The target was a CheW-like domain-containing protein.

Target sequence: MDALIVFRIGSEHIGIDIKSVREVAEAQDPVAVPQSPDFVKGLVNIRGEVIPVVSLRKRMHMEGDDSGNKLLIVEDGGNIAGLIVDELLGTEKLKKKKLHRRADLLVTRKDRRFFVGLYETSDKPILILDITKALSKEET

Starting binder: MSEDDPLSLKEISFFYEMLQEYSKAEGKPLSLKELKKKVDEGDPEYVRIFRKLKREVRRKLASQ

Predicted starting complex, target first:
């Protein structure tokens, strides 16, 4: 992992390995599918490709409504999804010494299973998303 | 896998394709929005259609 795509959800800064990100798209109103998990908002059509839209707020039980106008299109092991984010913040090149494992998160976070670690910055730390876990239908 | 289990992301993605194929085979357009509405209302015909489509999606993905 050499770089993160960084985005904001509420007060949290979250990063994803740039290799997992296909593109950024404008948000559309998804069409819901019956019996979807509550964190799956529905389907959108992006240039002929039908893609599920995932709310990380719902997935991680965060407060508030999704408010951004961007979808971060991600791919993991043949699974593709659009992540609703509040704001795209840019890219962060990683320095290994600033990278911390999930163990530093264990004591205080109920959502720690969704993160592989934390990246230190001079400002707000970046929580590094475990995209496989975020896109799984498994609970807690 | 139980029929009551929520759809996975991959199953949700394929569901739209199966709905399009069903609509073509029946000679009647059926949008996802209409299916969702009717299933939520508990319409027994649309619930049957939804369950059939869900089984087809799961069968096809299990064979991959």
């Amino acid at each position: 992992m050499d770089a993160l795509i960084v985005f904001r959800i509420g007060s949290e800064h979250i990063g994803i390995d740039i290799k997992s990100v296909r593109e950024v798209a404008e948000a559309q109103d998804p069409v819901a599918v019956p019996q979807s998990p509550d964190f799956v908002k529905g389907l959108v059509n992006i240039r002929g490709e039908v893609i599920p839209v995932v709310s990380l707020r719902k997935r991680m039980h965060m407060e508030g409504d999704d408010s951004g106008n961007k979808l971060l299109i991600v791919e993991d092991g043949g699974n593709i999804a659009g992540l609703i984010v509040d704001e795209l913040l840019g890219t962060e090149k990683l320095k290994k010494k600033k990278l911390h494992r999930r163990a530093d998160l264990l004591v205080t976070r109920k959502d720690r299973r969704f993160f592989v670690g934390l990246y230190e910055t001079s400002d707000k730390p970046i929580l590094i998303l475990d995209i496989t876990k975020a896109l799984s239908k498994e609970e807690t | 896998m139980s029929e009551d289990d929520p759809l996975s992301l991959k199953e949700i993605s394929f569901f739209y394709e199966m709905l399009q194929e069903y609509s073509k085979a029946e000679g009647k357009p059926l949008s996802l929005k209409e299916l969702k509405k009717k299933v939520d209302e508990g319409d027994p015909e649309y619930v049957r259609i939804f369950r059939k489509l869900k089984r087809e999606v799961r069968r096809k993905l299990a064979s991959q």

All structures and effects on binding described here are a prediction model's guesses, presumably reasonable, rather than measurements.

The first mutant swapped D to E at position 4 of the binder, and the modelled interaction stayed about as strong. Both acidic side chains only grazed the target's Q35 from the binder's opening loop, so the extra length apparently added little. The starting design remained the baseline.

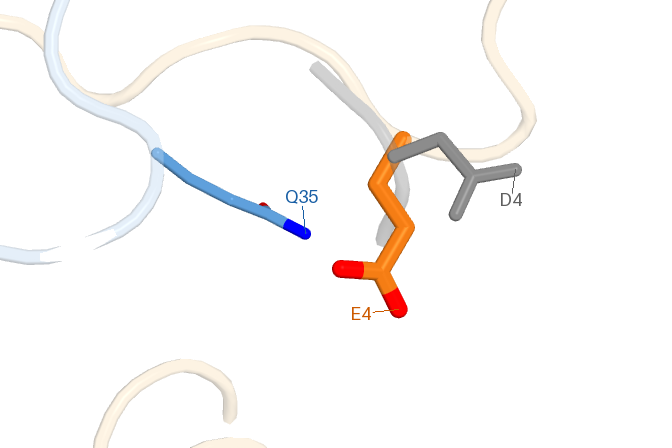
D to E at position 4 near the target's Q35, with the old side chain gray, the new one orange and target residues blue. Only one of the repeated predictions is pictured each time, with dashes for its possible hydrogen bonds; the text follows the consensus of the predictions, so the two can differ.

The next mutant combined P to D at position 6, K to F at position 36 and R to S at position 58. The modelled interface deteriorated sharply. The binder's P6 had rested on the target's P37, and its K36 on the target's A32 and P34. Removing R58 might have eased repulsion from the target's K137, but no reliable pose emerged, and no single swap could be blamed.

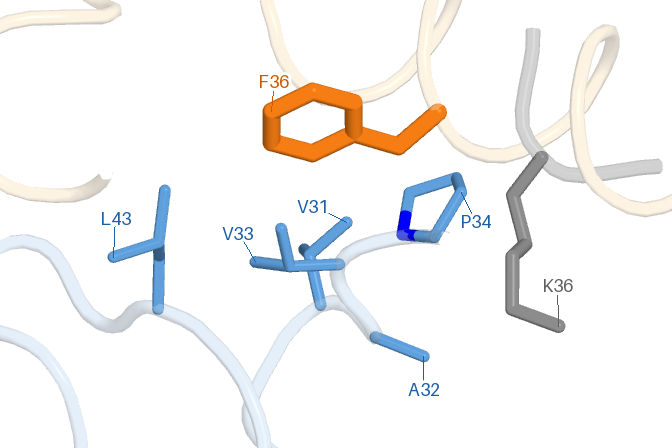
K to F at position 36, with the target's V31 through P34 and L43.

Swapping L to R at position 32 made the modelled interaction much weaker. This leucine in the binder's second helix had lain against the target's V31 and V33, and the mutant could not be placed with confidence. A charged side chain probably suited that nonpolar patch poorly.

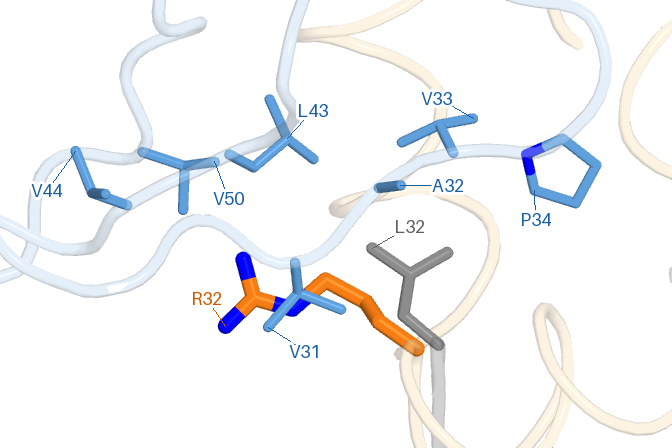
L to R at position 32, with target residues including V31, V33 and L43.

With L to S at position 7, the modelled interface deteriorated. L7, in the opening loop, had shared a backbone hydrogen bond with the target's Q35. Serine could in principle do the same, so that contact did not explain why the pose became uncertain.

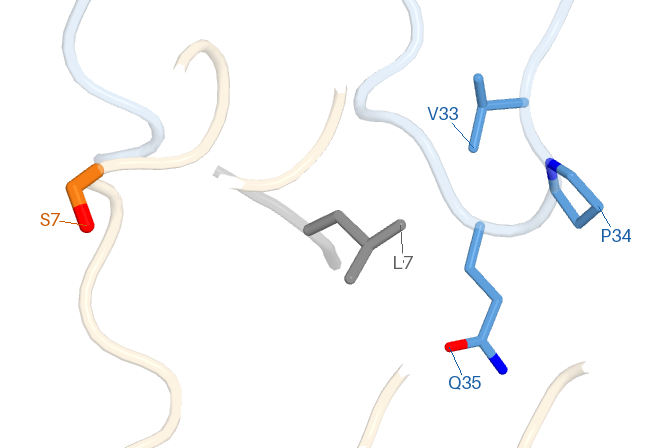
L to S at position 7, laid onto the baseline's pose beside the target's V33, P34 and Q35.

K to H at position 10 left the modelled interaction essentially unchanged. Either residue, in the first helix, only brushed the target's N79. The backbone bond from the binder's L7 to the target's Q35 disappeared without evident cost, and the baseline was kept.

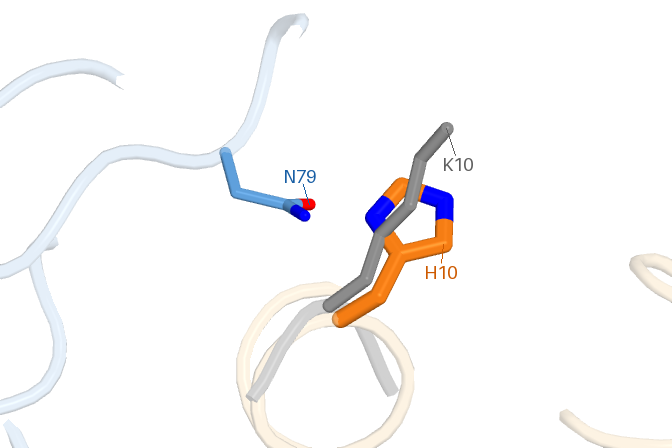
K to H at position 10 near the target's N79.

After a swap of Y to K at position 16, the modelled interaction got stronger. The tyrosine in the first helix had leaned on the target's L43 and V50, whereas lysine just skimmed L43. The binder's P6 also eased off the target's P37. These reduced contacts did not explain the gain, though a flexible, charged residue may have suited a partly exposed site. K16 entered the baseline.

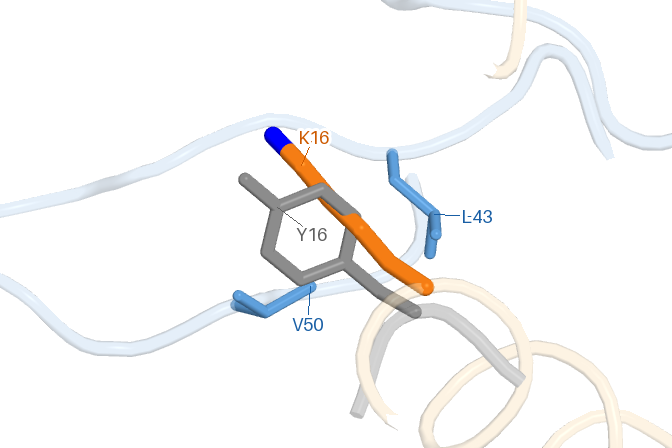
Y to K at position 16, with the target's L43 and V50.

S to L at position 13, F to W at position 15 and L to F at position 35 together weakened the modelled interaction greatly. The binder's S13 had lightly touched the target's L43, V50 and P52, while F15 met the target's V33 and L35 grazed its P34. All three replacements were bulkier, so crowding was plausible, but there was no dependable pose to confirm it.

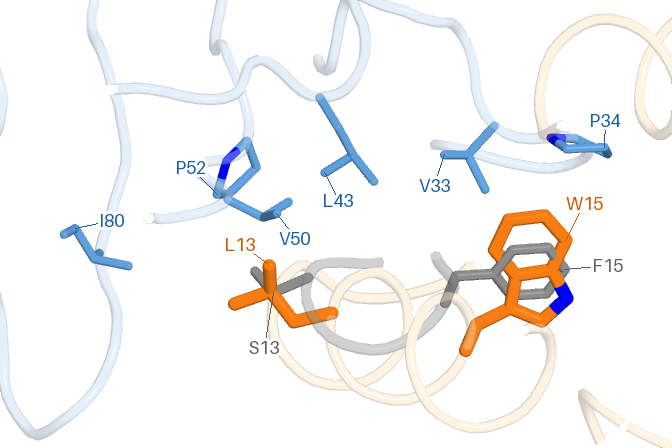
S to L at position 13 and F to W at position 15, with target residues including V33, V50 and P52.

Another mutant carried D to E at position 5, I to L at position 12 and S to V at position 13, and its modelled interface deteriorated. L12 kept isoleucine's contacts with the target's V33 and V40 but lost S36 and L43, and the binder's L9 came off the target's V40. V13 settled against the target's V50 and P52, while E5 hardly reached its K137. The losses around position 12 may have outweighed the gains.

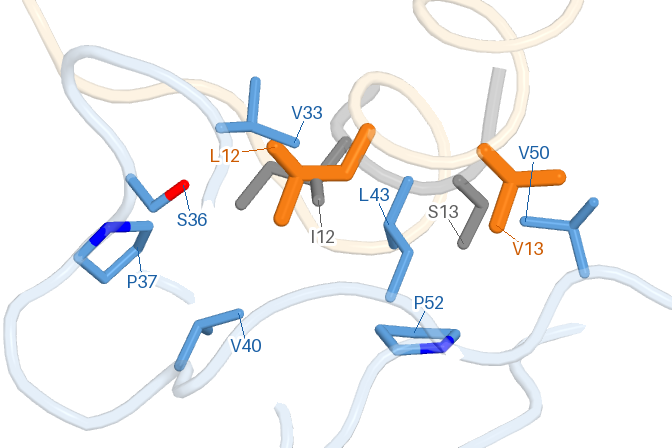
I to L at position 12 and S to V at position 13, with target residues including V33, V40, V50 and P52.

Combining P to V at position 6, L to Y at position 32 and K to P at position 36 gave a weaker modelled interaction. V6 engaged the target's P37 and K137, but Y32 traded the target's V33 for L43, and P36 met its V31 instead of A32 and P34. The binder's I12 and F15 also left the target's V33. Proline may have distorted the second helix, though it was not tested alone.

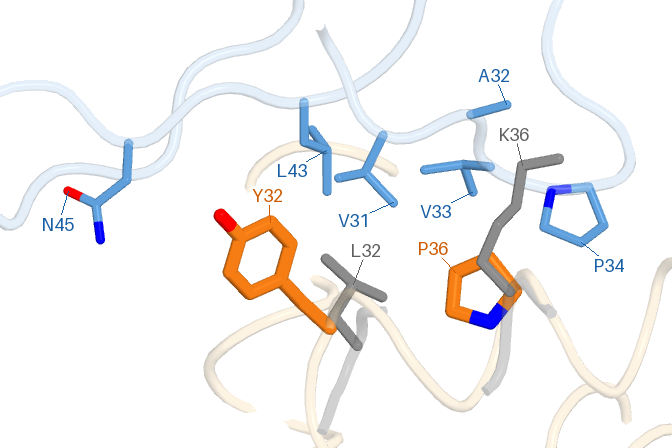
L to Y at position 32 and K to P at position 36 near the target's V31 through P34 and L43, with the old binder laid onto the new pose.

V to I at position 39 weakened the modelled interaction. Both residues sat in the second helix against the target's P34, so the contacts offered no clear cause. The site may have had little room for another carbon.

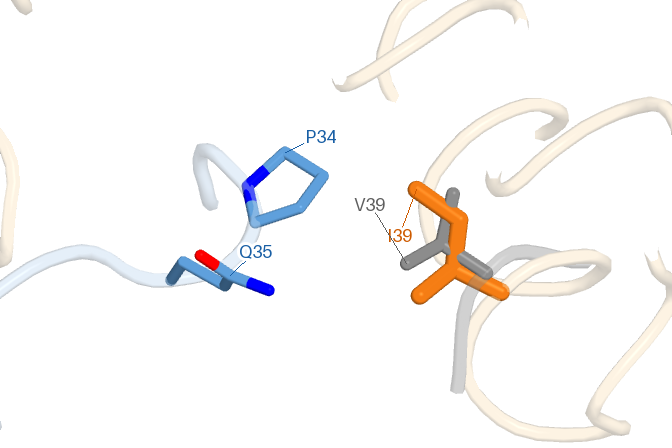
V to I at position 39, with the target's P34 and Q35.

With I to M at position 12, the modelled interface improved. Methionine held the target's V33 and V40, though not S36 and L43. Around it, the binder's K36 took over from F15 and L32 against the target's V33, and S13 gained a hydrogen bond to the backbone of the target's V50. An unbranched chain perhaps adapted to this nonpolar surface more readily than isoleucine or leucine. M12 joined K16 in the baseline.

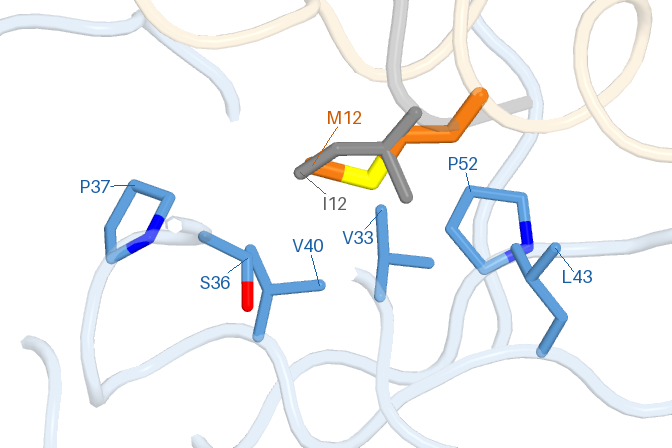
I to M at position 12, with target residues including V33, S36, V40 and L43.

Swapping K to L at position 36 made the modelled interface deteriorate severely. Lysine had stretched along the target's A32, V33 and P34, and leucine left the binder without a trustworthy placement. The site seemed to favor a slender chain with a charged tip that could stay in water.

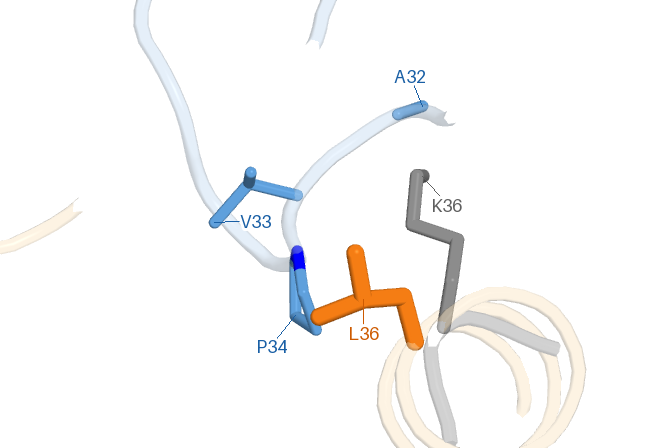
K to L at position 36, laid onto the baseline's pose beside the target's A32, V33 and P34.

D to E at position 5, P to L at position 6 and S to V at position 13 came next, and the modelled interaction got stronger. Where proline had made only glancing contact, L6 lay on the target's Q35 and P37 and formed a backbone hydrogen bond to its K137. V13 replaced serine's hydrogen bond with nonpolar contact on the target's V50 and P52, while E5 merely brushed its Q35.

The binder's M1 also reached the target's Q35, and E3 engaged its K137 and E138. E5 and V13 had appeared in an unsuccessful mutant, which hinted at a role for L6, but the backgrounds differed too much to assign credit. All three swaps entered the baseline.

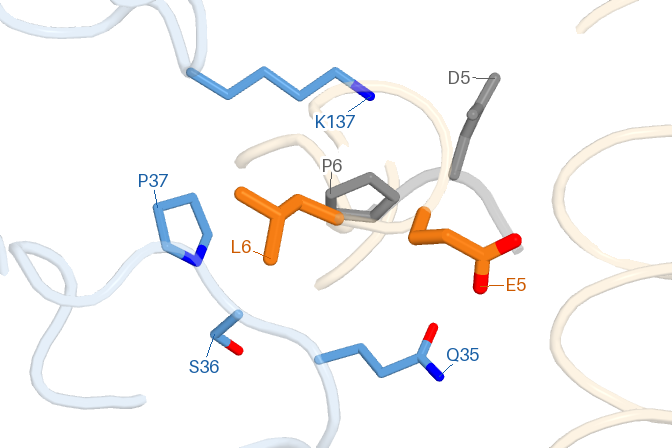
P to L at position 6 and D to E at position 5, with the target's Q35, S36, P37 and K137.

E to V at position 26 made no real difference to the modelled interface. Neither residue, in the first helix, had lasting contact with the target, which probably explained the tolerance. The baseline kept E26.

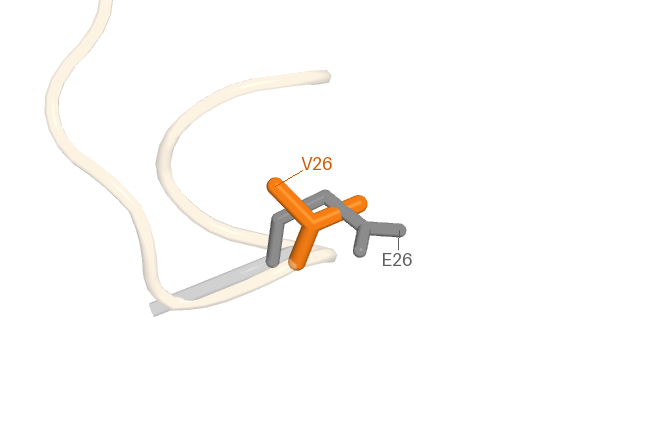
E to V at position 26, with no target residue near enough to draw.

A mutant with L to M at position 6, V to A at position 13 and K to Q at position 33 had a far weaker modelled interaction. M6 lost the target's Q35 and A13 lost its P52, although Q33 pressed closer to its V31. The binder's M12 also slipped off the target's G42 and L43, and L32 off its V33. The loosening was widespread and could not be traced to one swap.

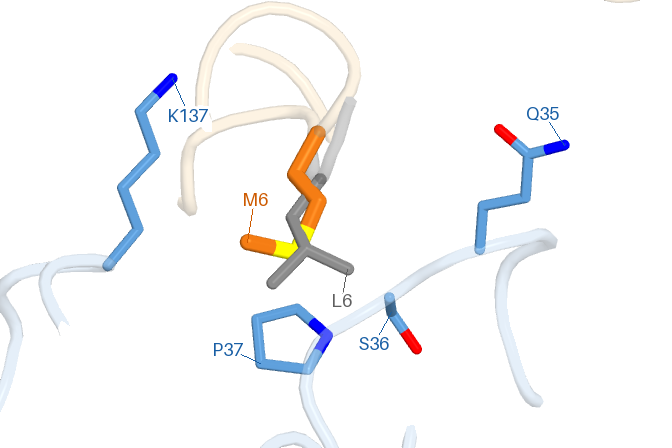
L to M at position 6, with the target's Q35, S36, P37 and K137.

With E to D at position 11, M to H at position 12 and L to A at position 32, the modelled interface deteriorated badly. E11 had scarcely touched the target's K137, but M12 had by then spread over its V33, S36, V40, G42 and L43, and L32 over its V31 and V33. No firm pose was found. Losing those nonpolar side chains seemed the likelier cause.

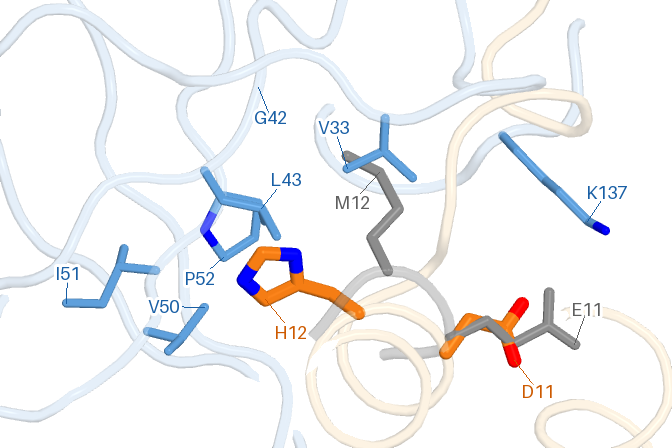
M to H at position 12 and E to D at position 11, laid onto the baseline's pose near target residues including V33, L43 and K137.

K to I at position 16 gave a weaker modelled interaction. In this baseline, lysine rested on the target's L43 and V50. Isoleucine kept only V50, and the binder's M12 lost the target's G42. Together with the tyrosine result, this suggested that flexibility or charge mattered more here than hydrophobicity.

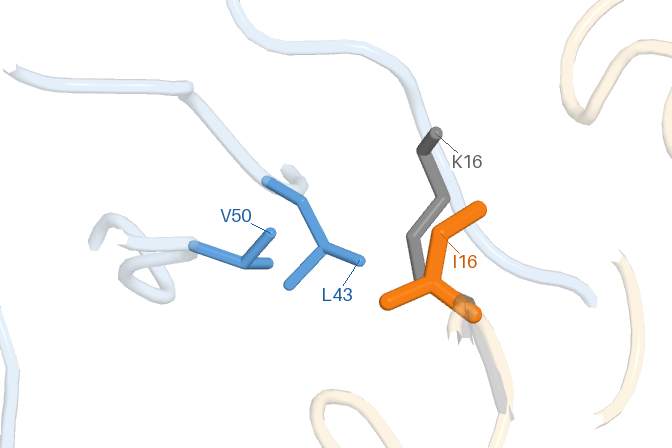
K to I at position 16, with the target's L43 and V50.

M to R at position 1, E to P at position 5 and K to R at position 36 left the modelled interaction much weaker. R1 gave up the target's Q35, P5 still only grazed it, and R36 lost the target's V33. The binder's E3 let go of the target's K137, E138 and E139. A new salt bridge from the binder's D4 to K137 apparently could not compensate, and each swap's share remained unknown.

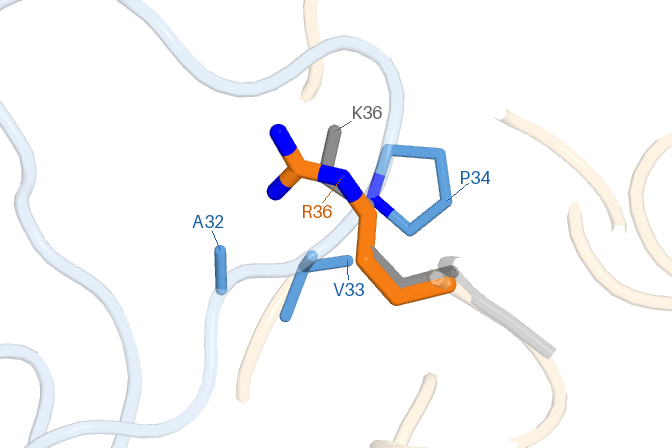
K to R at position 36, with the target's A32, V33 and P34.

After a swap of V to L at position 13, the modelled interface deteriorated greatly. Both residues contacted the target's V50 and P52, so lost partners did not explain it. Leucine was possibly too long for the space, consistent with the earlier mutant that contained L13.

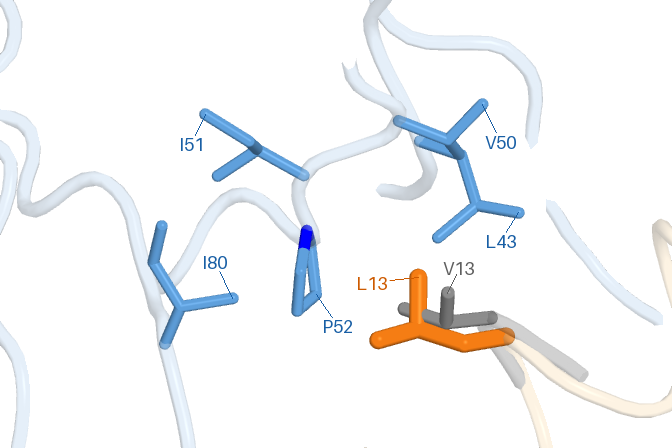
V to L at position 13, with target residues including L43, V50 and P52.

The best design carried E5, L6, M12, V13 and K16. Its modelled interaction was far stronger than the starting binder's, and its interface was predicted with confidence.

Final binder: MSEDELLSLKEMVFFKEMLQEYSKAEGKPLSLKELKKKVDEGDPEYVRIFRKLKREVRRKLASQ

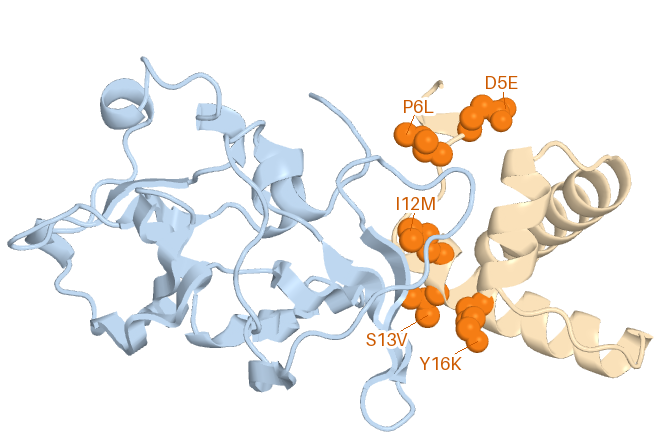
The final complex, with the target pale blue, the binder pale orange and the swapped side chains as orange spheres.

Overall, the predictions favored well-fitted nonpolar side chains on the binder's first helix. L9 covered the target's V40, P52, V54 and L135, flexible M12 spanned its V33, V40 and L43, and compact V13 met its V50 and P52. The second helix held the target's V31 through P34 with L32, K36 and V39, while the third added F50 against the target's P34 and Q35 and a hydrogen bond from K54 to Q35. In the opening loop, M1 and L6 supplied nonpolar contact, and E3, L6 and L7 made hydrogen bonds to the target's Q35 or its K137 to E139 tail.

The predictions preferred lysine at binder positions 16 and 36 over the more hydrophobic residues tried singly. They argued against arginine at position 32, serine at position 7 and enlarging the valines at positions 13 and 39, and were indifferent to the swaps tried at positions 4, 10 and 26.